The starting design was a 68-residue helical minibinder. Its target was the toxin-binding domain-containing antitoxin of the Xre/MbcA/ParS family from Aeromonas.

Target: MGAHLWIVAGVAPGIIHRLAELMNTDSGLICRLAGISRSTVARKLRIEAPLSISQGTRVYGVVQALDAVLSLHEHDTTRAISWLSRPAWGLGGIAPAEVLTTQMGVLAVVDLVGRIRHGVCV

Starting design: MESREERLERIIEEKAEELERIIEKVGKEDPELREALERFLEEMKRASDRFAKILYLIFIEAIISAAR

The two are predicted to dock like this:
């Protein structure tokens, strides 16, 4: 709930590149995870405009998912990205990376990671 | 020479202090936003995982940049 209020205040589009740098990957992957086109991010950087409310919400969801997945993989960014790209039977055969554009998908991925960490077979 | 872990803790402390100043300014005019930001800062401080702290700090910095 608390995240809603500061997302309304705005999220700077540079976060896409900052997350890509942290994950040692290209910004296109972060764009895909958040469901924001590369051209939209570039335009908003050029005009110095914040992400929309829906875009900021999706980026926060990506942050939450990355937090969980990185913790699971001992902060190995390569393994975390690989895990995100692989189909998961706990998600009905869909790759986690494909569902992070919705809050339900983010919650499903975080829940899946939590079950793995606590020894619940998934 | 500063270790990688020591540098991360220093950066975390610096960004937490910066966010606290922003929270104070914003909170005078928007108590609900103040409460939300304070809760987020509390979550960051409770994170035992330094990598997670950096991840959330990146997000906080993006909010600070947009608020200008």
């Amino acid at each position: 709930m608390g995240a809603h209020l500061w997302i309304v205040a705005g999220v700077a589009p540079g976060i896409i590149h900052r997350l890509a740098e942290l994950m040692n990957t290209d910004s296109g992957l972060i764009c895909r995870l958040a469901g924001i086109s590369r051209s939209t991010v570039a335009r908003k950087l050029r005009i110095e405009a914040p992400l929309s409310i829906s875009q900021g919400t999706r980026v926060y969801g990506v942050v939450q998912a990355l937090d969980a997945v990185l913790s699971l993989h001992e902060h190995d960014t390569t393994r975390a990205i690989s895990w995100l790209s692989r189909p998961a039977w706990g998600l009905g055969g869909i790759a986690p990376a494909e569902v992070l554009t919705t809050q339900m998908g983010v919650l499903a991925v975080v829940d899946l990671v939590g079950r793995i960490r606590h020894g619940v077979c998934v | 020479m500063e270790s990688r872990e020591e540098r991360l803790e220093r950066i975390i402390e610096e960004k937490a202090e910066e966010l606290e100043r922003i929270i104070e300014k914003v909170g005078k005019e928007d108590p609900e936003l103040r409460e939300a930001l304070e809760r987020f800062l509390e979550e960051m401080k409770r994170a035992s995982d330094r990598f997670a702290k950096i991840l959330y700090l990146i997000f906080i910095e993006a909010i600070i940049s947009a608020a200008r």

The binder laid its third helix across a largely hydrophobic surface. Its Phe51, Ile54, Leu55 and Ile58 gathered around the target's Leu22, while its Phe59 sat among the target's Trp6, Val11, Ile15, Val59 and Tyr60. Binder Tyr56 hydrogen-bonded to target Asp67, and binder Glu61 formed a salt bridge with target Arg18. The second helix leaned on the target's Trp6.

All structures and outcomes here came from computer prediction, with nothing measured at the bench. Each design was compared with the reference, the best design up to that point.

## Design 1

Changing Ile58 to Val, Phe59 to Arg and Ala62 to Gly was predicted to destabilize the complex. No reliable binding pose emerged. All three original residues had touched the target's Ile15. Putting a charge into Phe59's hydrophobic pocket was the likeliest problem, though glycine could also have loosened the helix.

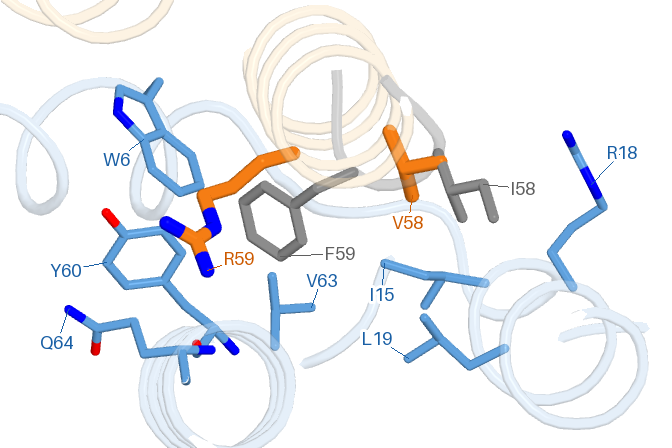
Phe59 to Arg and Ile58 to Val, overlaid on the reference near target Ile15 and Tyr60, with old side chains gray, new ones orange and target residues blue. Dashes in these pictures mark polar contacts in a single prediction; a bond that most other predictions lack is treated as absent in the text.

## Design 2

Phe59 to Met, on its own, came out behind in the prediction. The binder could no longer be placed with confidence. Methionine is hydrophobic but flexible, which suggested that the pocket between the target's Val11, Ile15 and Tyr60 preferred a flat, rigid ring.

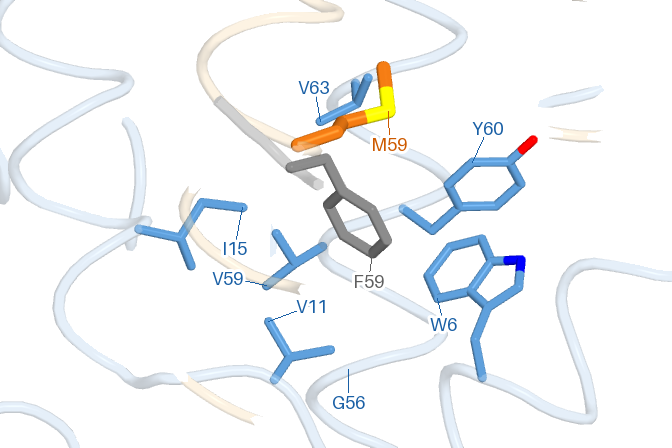
Phe59 to Met, overlaid on the reference among target Val11, Ile15 and Tyr60.

## Design 3

Glu32 to Met, Phe51 to Val and Ile63 to Glu together fell behind in the prediction, leaving the pose uncertain. Valine may have been too short to replace Phe51 against the target's Leu22 and Leu70, and glutamate brought a charge where Ile63 had met the target's Trp6. Glu32 had only grazed the target.

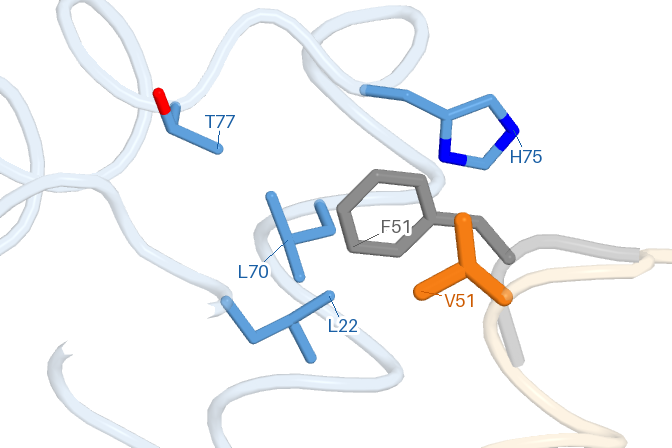
Phe51 to Val, overlaid on the reference beside target Leu22, Leu70 and His75.

## Design 4

The single change Ala52 to Glu was predicted to destabilize the complex, and it gave no dependable pose. The alanine had just brushed the target's Asp67. A longer, negatively charged side chain probably crowded and repelled that aspartate.

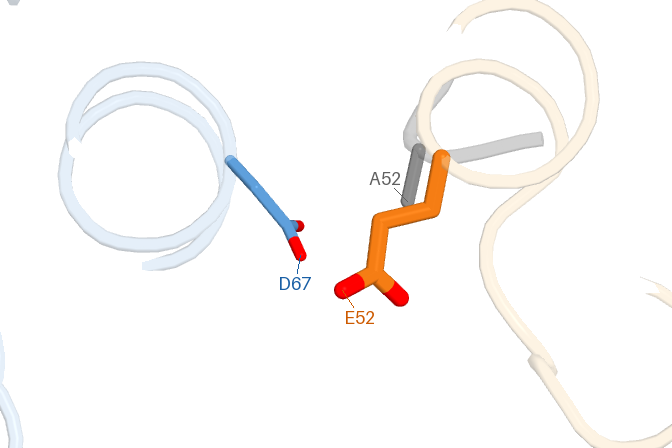
Ala52 to Glu, overlaid on the reference next to target Asp67.

## Design 5

With Arg39 to Gly, Glu43 to Arg and Tyr56 to Ser, the design came out behind in the prediction. Its placement was unresolved. Of the three original residues, only Tyr56 had held steady contacts, with the target's Tyr60, Val63 and Asp67. Serine keeps a hydroxyl but probably lacked the reach to use it.

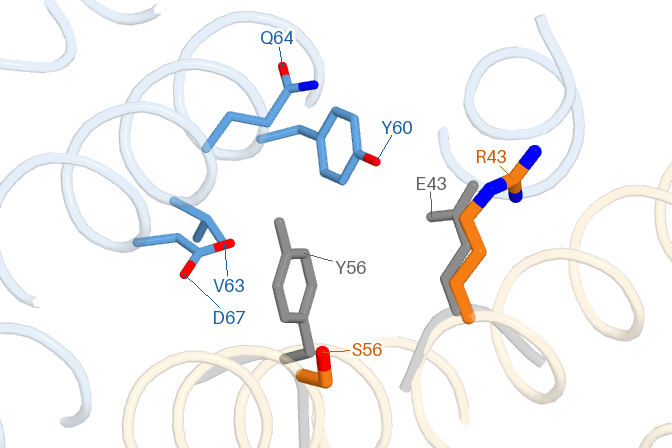
Tyr56 to Ser and Glu43 to Arg, overlaid on the reference near target Tyr60 and Asp67.

## Design 6

Ala36 to Lys, Tyr56 to His and Ile58 to Thr were predicted to destabilize the complex, with no trustworthy pose. Threonine made a hydrophobic contact with the target's Ile15 and Leu22 more polar, lysine added charge near its Leu5 and Trp6, and histidine shrank the ring at 56. Their effects could not be separated.

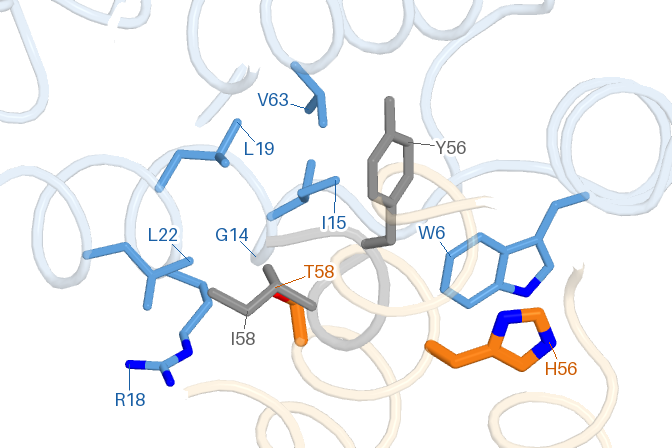
Ile58 to Thr and Tyr56 to His, with target Ile15, Leu22 and Val63.

## Design 7

Phe51 to Arg came out far ahead in the prediction and became the reference. Like phenylalanine, arginine lay against the target's Leu22 and Leu70, but it traded His75 for Thr77 and added a hydrogen bond to the Leu22 backbone. Its long carbon stem and polar tip seemed to suit this edge of the hydrophobic patch.

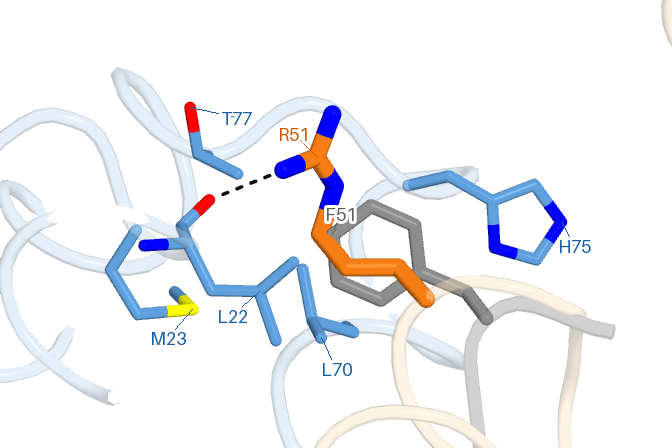
Phe51 to Arg, with target Leu22, Leu70, His75 and Thr77.

## Design 8

Ser48 to Tyr, Arg51 to Trp and Ile58 to Phe were predicted to destabilize the complex severely. No convincing pose remained. Three large rings had arrived at once, two at positions already in contact with the target's Leu22 or Ile15, so crowding was a plausible cause.

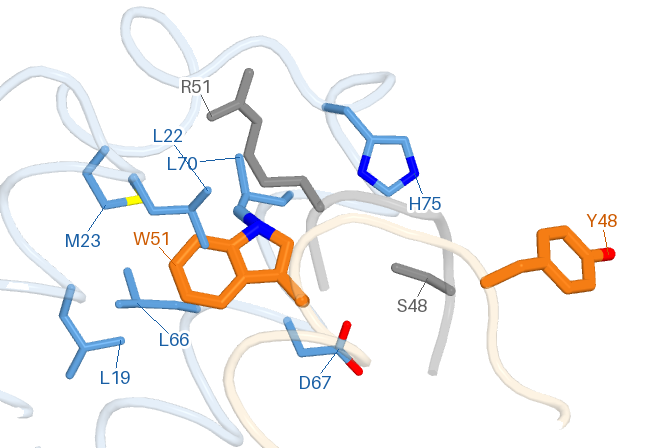
Arg51 to Trp and Ser48 to Tyr, with target Leu22, Asp67 and Leu70.

## Design 9

Glu32 to Leu, Ile54 to Thr and Tyr56 to Phe put the design far behind in the prediction, without a settled pose. Phenylalanine lacks the hydroxyl that could bond to the target's Asp67, and threonine offers less hydrophobic surface to its Leu22. Either loss could have mattered, whereas Glu32 had made no lasting contact.

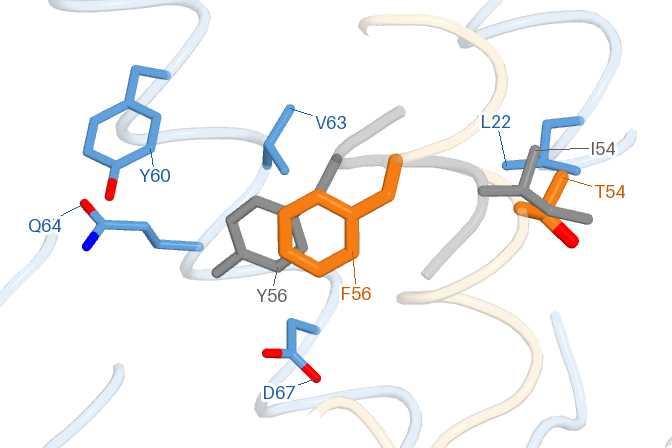
Tyr56 to Phe and Ile54 to Thr, overlaid on the reference near target Asp67 and Leu22.

## Design 10

For Glu35 to Ala, Ala36 to Gly and Leu55 to Ile, the prediction was a strongly destabilized complex. The pose became unreliable. Only Leu55 had consistently touched the target, at Leu22 and Leu66. Isoleucine branches closer to the backbone and may have fitted poorly, while glycine may have weakened the second helix.

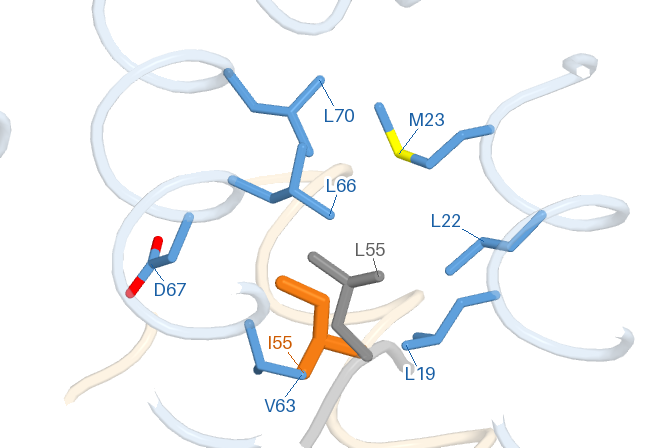
Leu55 to Ile, overlaid on the reference among target Leu22, Leu66 and Leu70.

## Design 11

Ala36 to Leu, Leu41 to Met and Asp49 to Ser were predicted to stabilize the complex greatly, and all three were carried forward. Leu36 lightly touched the target's Ile7 and Ala9, and Met41 made no steady contact. Ser49 gave up a hydrogen bond to the target's His75 but removed a negative charge near its Glu74. Binder Leu55 gained target Leu70, while binder Ala66 lost target Ala12. These modest shifts did not readily explain so large a gain.

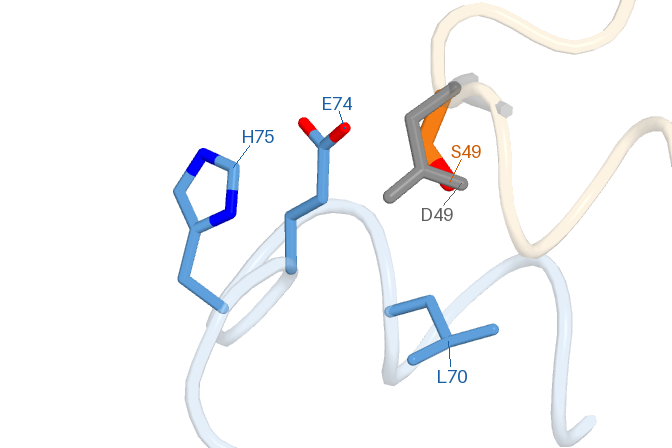
Asp49 to Ser, with target Leu70, Glu74 and His75.

## Design 12

Ala47 to Gly, Ala62 to Ser and Ala66 to Glu came out behind in the prediction. Ser62 kept the backbone hydrogen bond to the target's Ala12, Glu66 reached its Ala12 and Pro50, and binder Ser48 gained hydrogen bonds to target Asp67. Binder Leu55, however, lost target Asp67 and Leu70. Placing polar groups against nonpolar residues may have cost more than the new contacts returned.

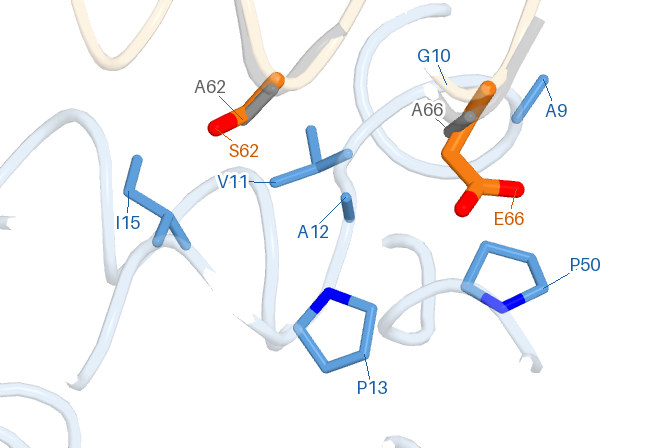
Ala66 to Glu and Ala62 to Ser, with target Val11, Ala12, Ile15 and Pro50.

## Design 13

Glu29 to Thr, Phe40 to Leu and Ile54 to Leu were predicted to stabilize the complex, making this the new reference. Leu40 kept the target's Tyr60 and exchanged Ile7 for Leu5, while binder Leu36 settled against both Leu5 and Ile7. Leu54 still met the target's Leu22, and Thr29 stayed clear. Binder Leu55 shifted from target Asp67 and Leu70 toward Met23. Better hydrophobic packing was a reasonable explanation, though no single change could be credited.

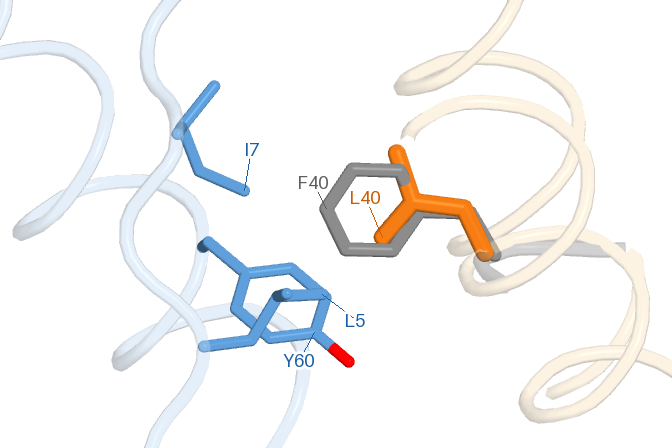
Phe40 to Leu, with target Leu5, Ile7 and Tyr60.

## Design 14

Arg51 to Leu, Tyr56 to His and Ile58 to Leu came out about level in the prediction, so the reference stayed. Leu51 kept the target's Leu22 and Leu70 without the backbone hydrogen bond, which was apparently dispensable here. His56 lost the target's Tyr60 but still bonded to Asp67, and Leu58 exchanged the target's Ile15 and Leu19 for Leu22.

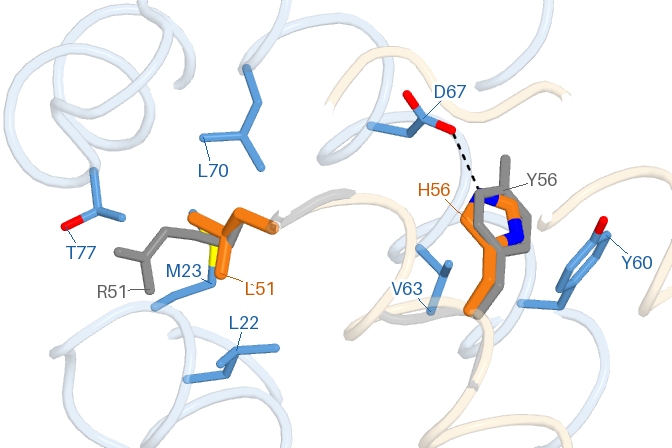
Arg51 to Leu and Tyr56 to His, with target Leu22, Asp67 and Leu70.

## Design 15

Leu55 to Met, Tyr56 to His and Phe59 to Trp landed far behind in the prediction. The binder had no clear placement. Since His56 had just been tolerated, suspicion fell on the other two: tryptophan may have overfilled the pocket by the target's Ile15 and Val59, or methionine may have fitted poorly against its Leu22 and Leu66.

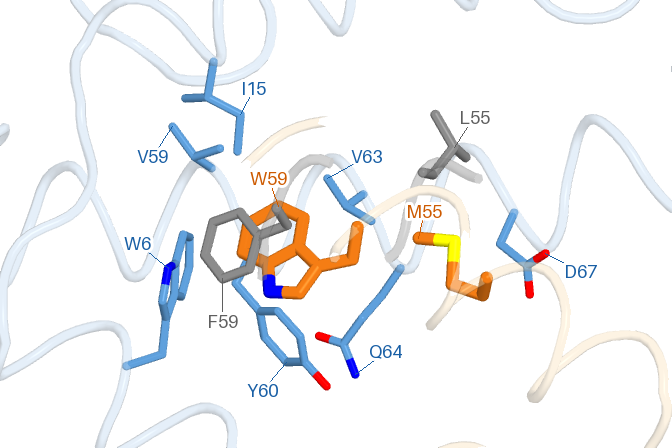
Phe59 to Trp and Leu55 to Met, with target Ile15, Val59, Tyr60 and Val63.

## Design 16

Arg39 to Asn, Arg50 to Phe and Ile58 to Val left the predicted stability essentially unchanged and were not kept. Asn39 lost the target's Leu5, and Phe50 made no steady contact. Val58 held the target's Ile15 and Arg18 and swapped Leu19 for Leu22, suggesting that a smaller aliphatic residue sufficed.

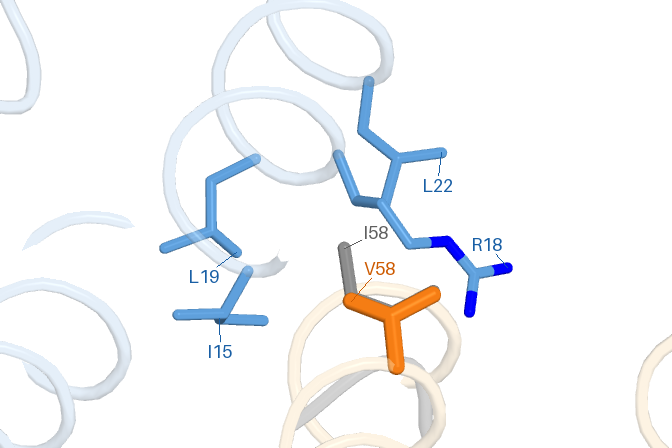
Ile58 to Val, with target Ile15, Arg18, Leu19 and Leu22.

## Design 17

Leu40 to Met, Phe59 to Tyr and Ile63 to Val roughly tied with the reference in the prediction and were set aside. Tyr59 preserved phenylalanine's contacts and added a hydrogen bond to the target's Gly56 backbone, while binder Glu43 bonded to target Tyr60 and Gln64. Met40 lost the target's Leu5 and Val63 lost its Ile7, perhaps cancelling those gains.

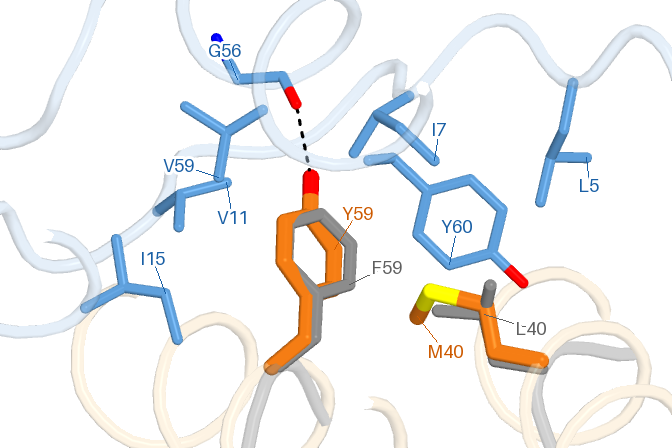
Phe59 to Tyr and Leu40 to Met, with target Leu5, Ile7, Gly56 and Tyr60.

## What this target wanted

The best design overall was design 13, far ahead of the start in the prediction and with a confidently modelled interface. It carried Thr29, Leu36, Leu40, Met41, Ser49, Arg51 and Leu54.

Final design: MESREERLERIIEEKAEELERIIEKVGKTDPELRELLERLMEEMKRASSRRAKLLYLIFIEAIISAAR

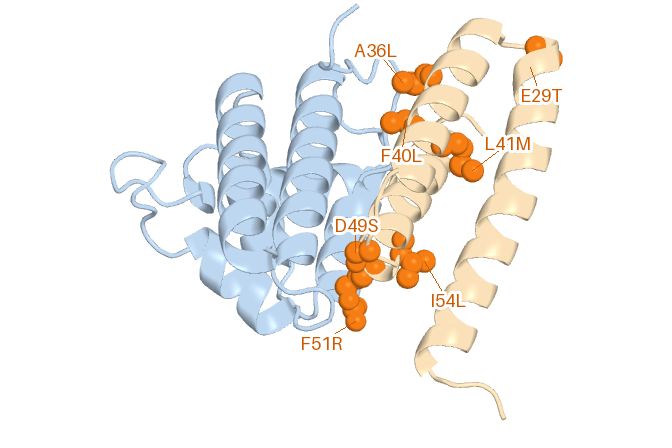
The final complex, with the target pale blue, the binder pale orange and the changed side chains as orange spheres.

The predictions favored a hydrophobic third helix anchored by Phe or Tyr at binder position 59, and a hydrogen-bonding ring, Tyr or His, at 56 facing the target's Asp67. Around the target's Leu22, they favored Leu at 55, Leu or Ile at 54, and Ile, Leu or Val at 58. Arg at 51 gave the only gain traceable to one change, although Leu later held level in combination. Binder Leu36 and Leu40 covered the target's Leu5 and Ile7. Binder Glu61 paired with target Arg18 and binder Ala62 bonded to the target's Ala12 backbone, though neither interaction was tested alone.

The clearest things to avoid were Met at 59 and Glu at 52, beside the target's Asp67. With less certainty, because they came in combinations, the predictions also disfavored Arg or Trp at 59, Ser or Phe at 56, replacing Leu55, and polar residues at the hydrophobic positions 54, 58 and 63.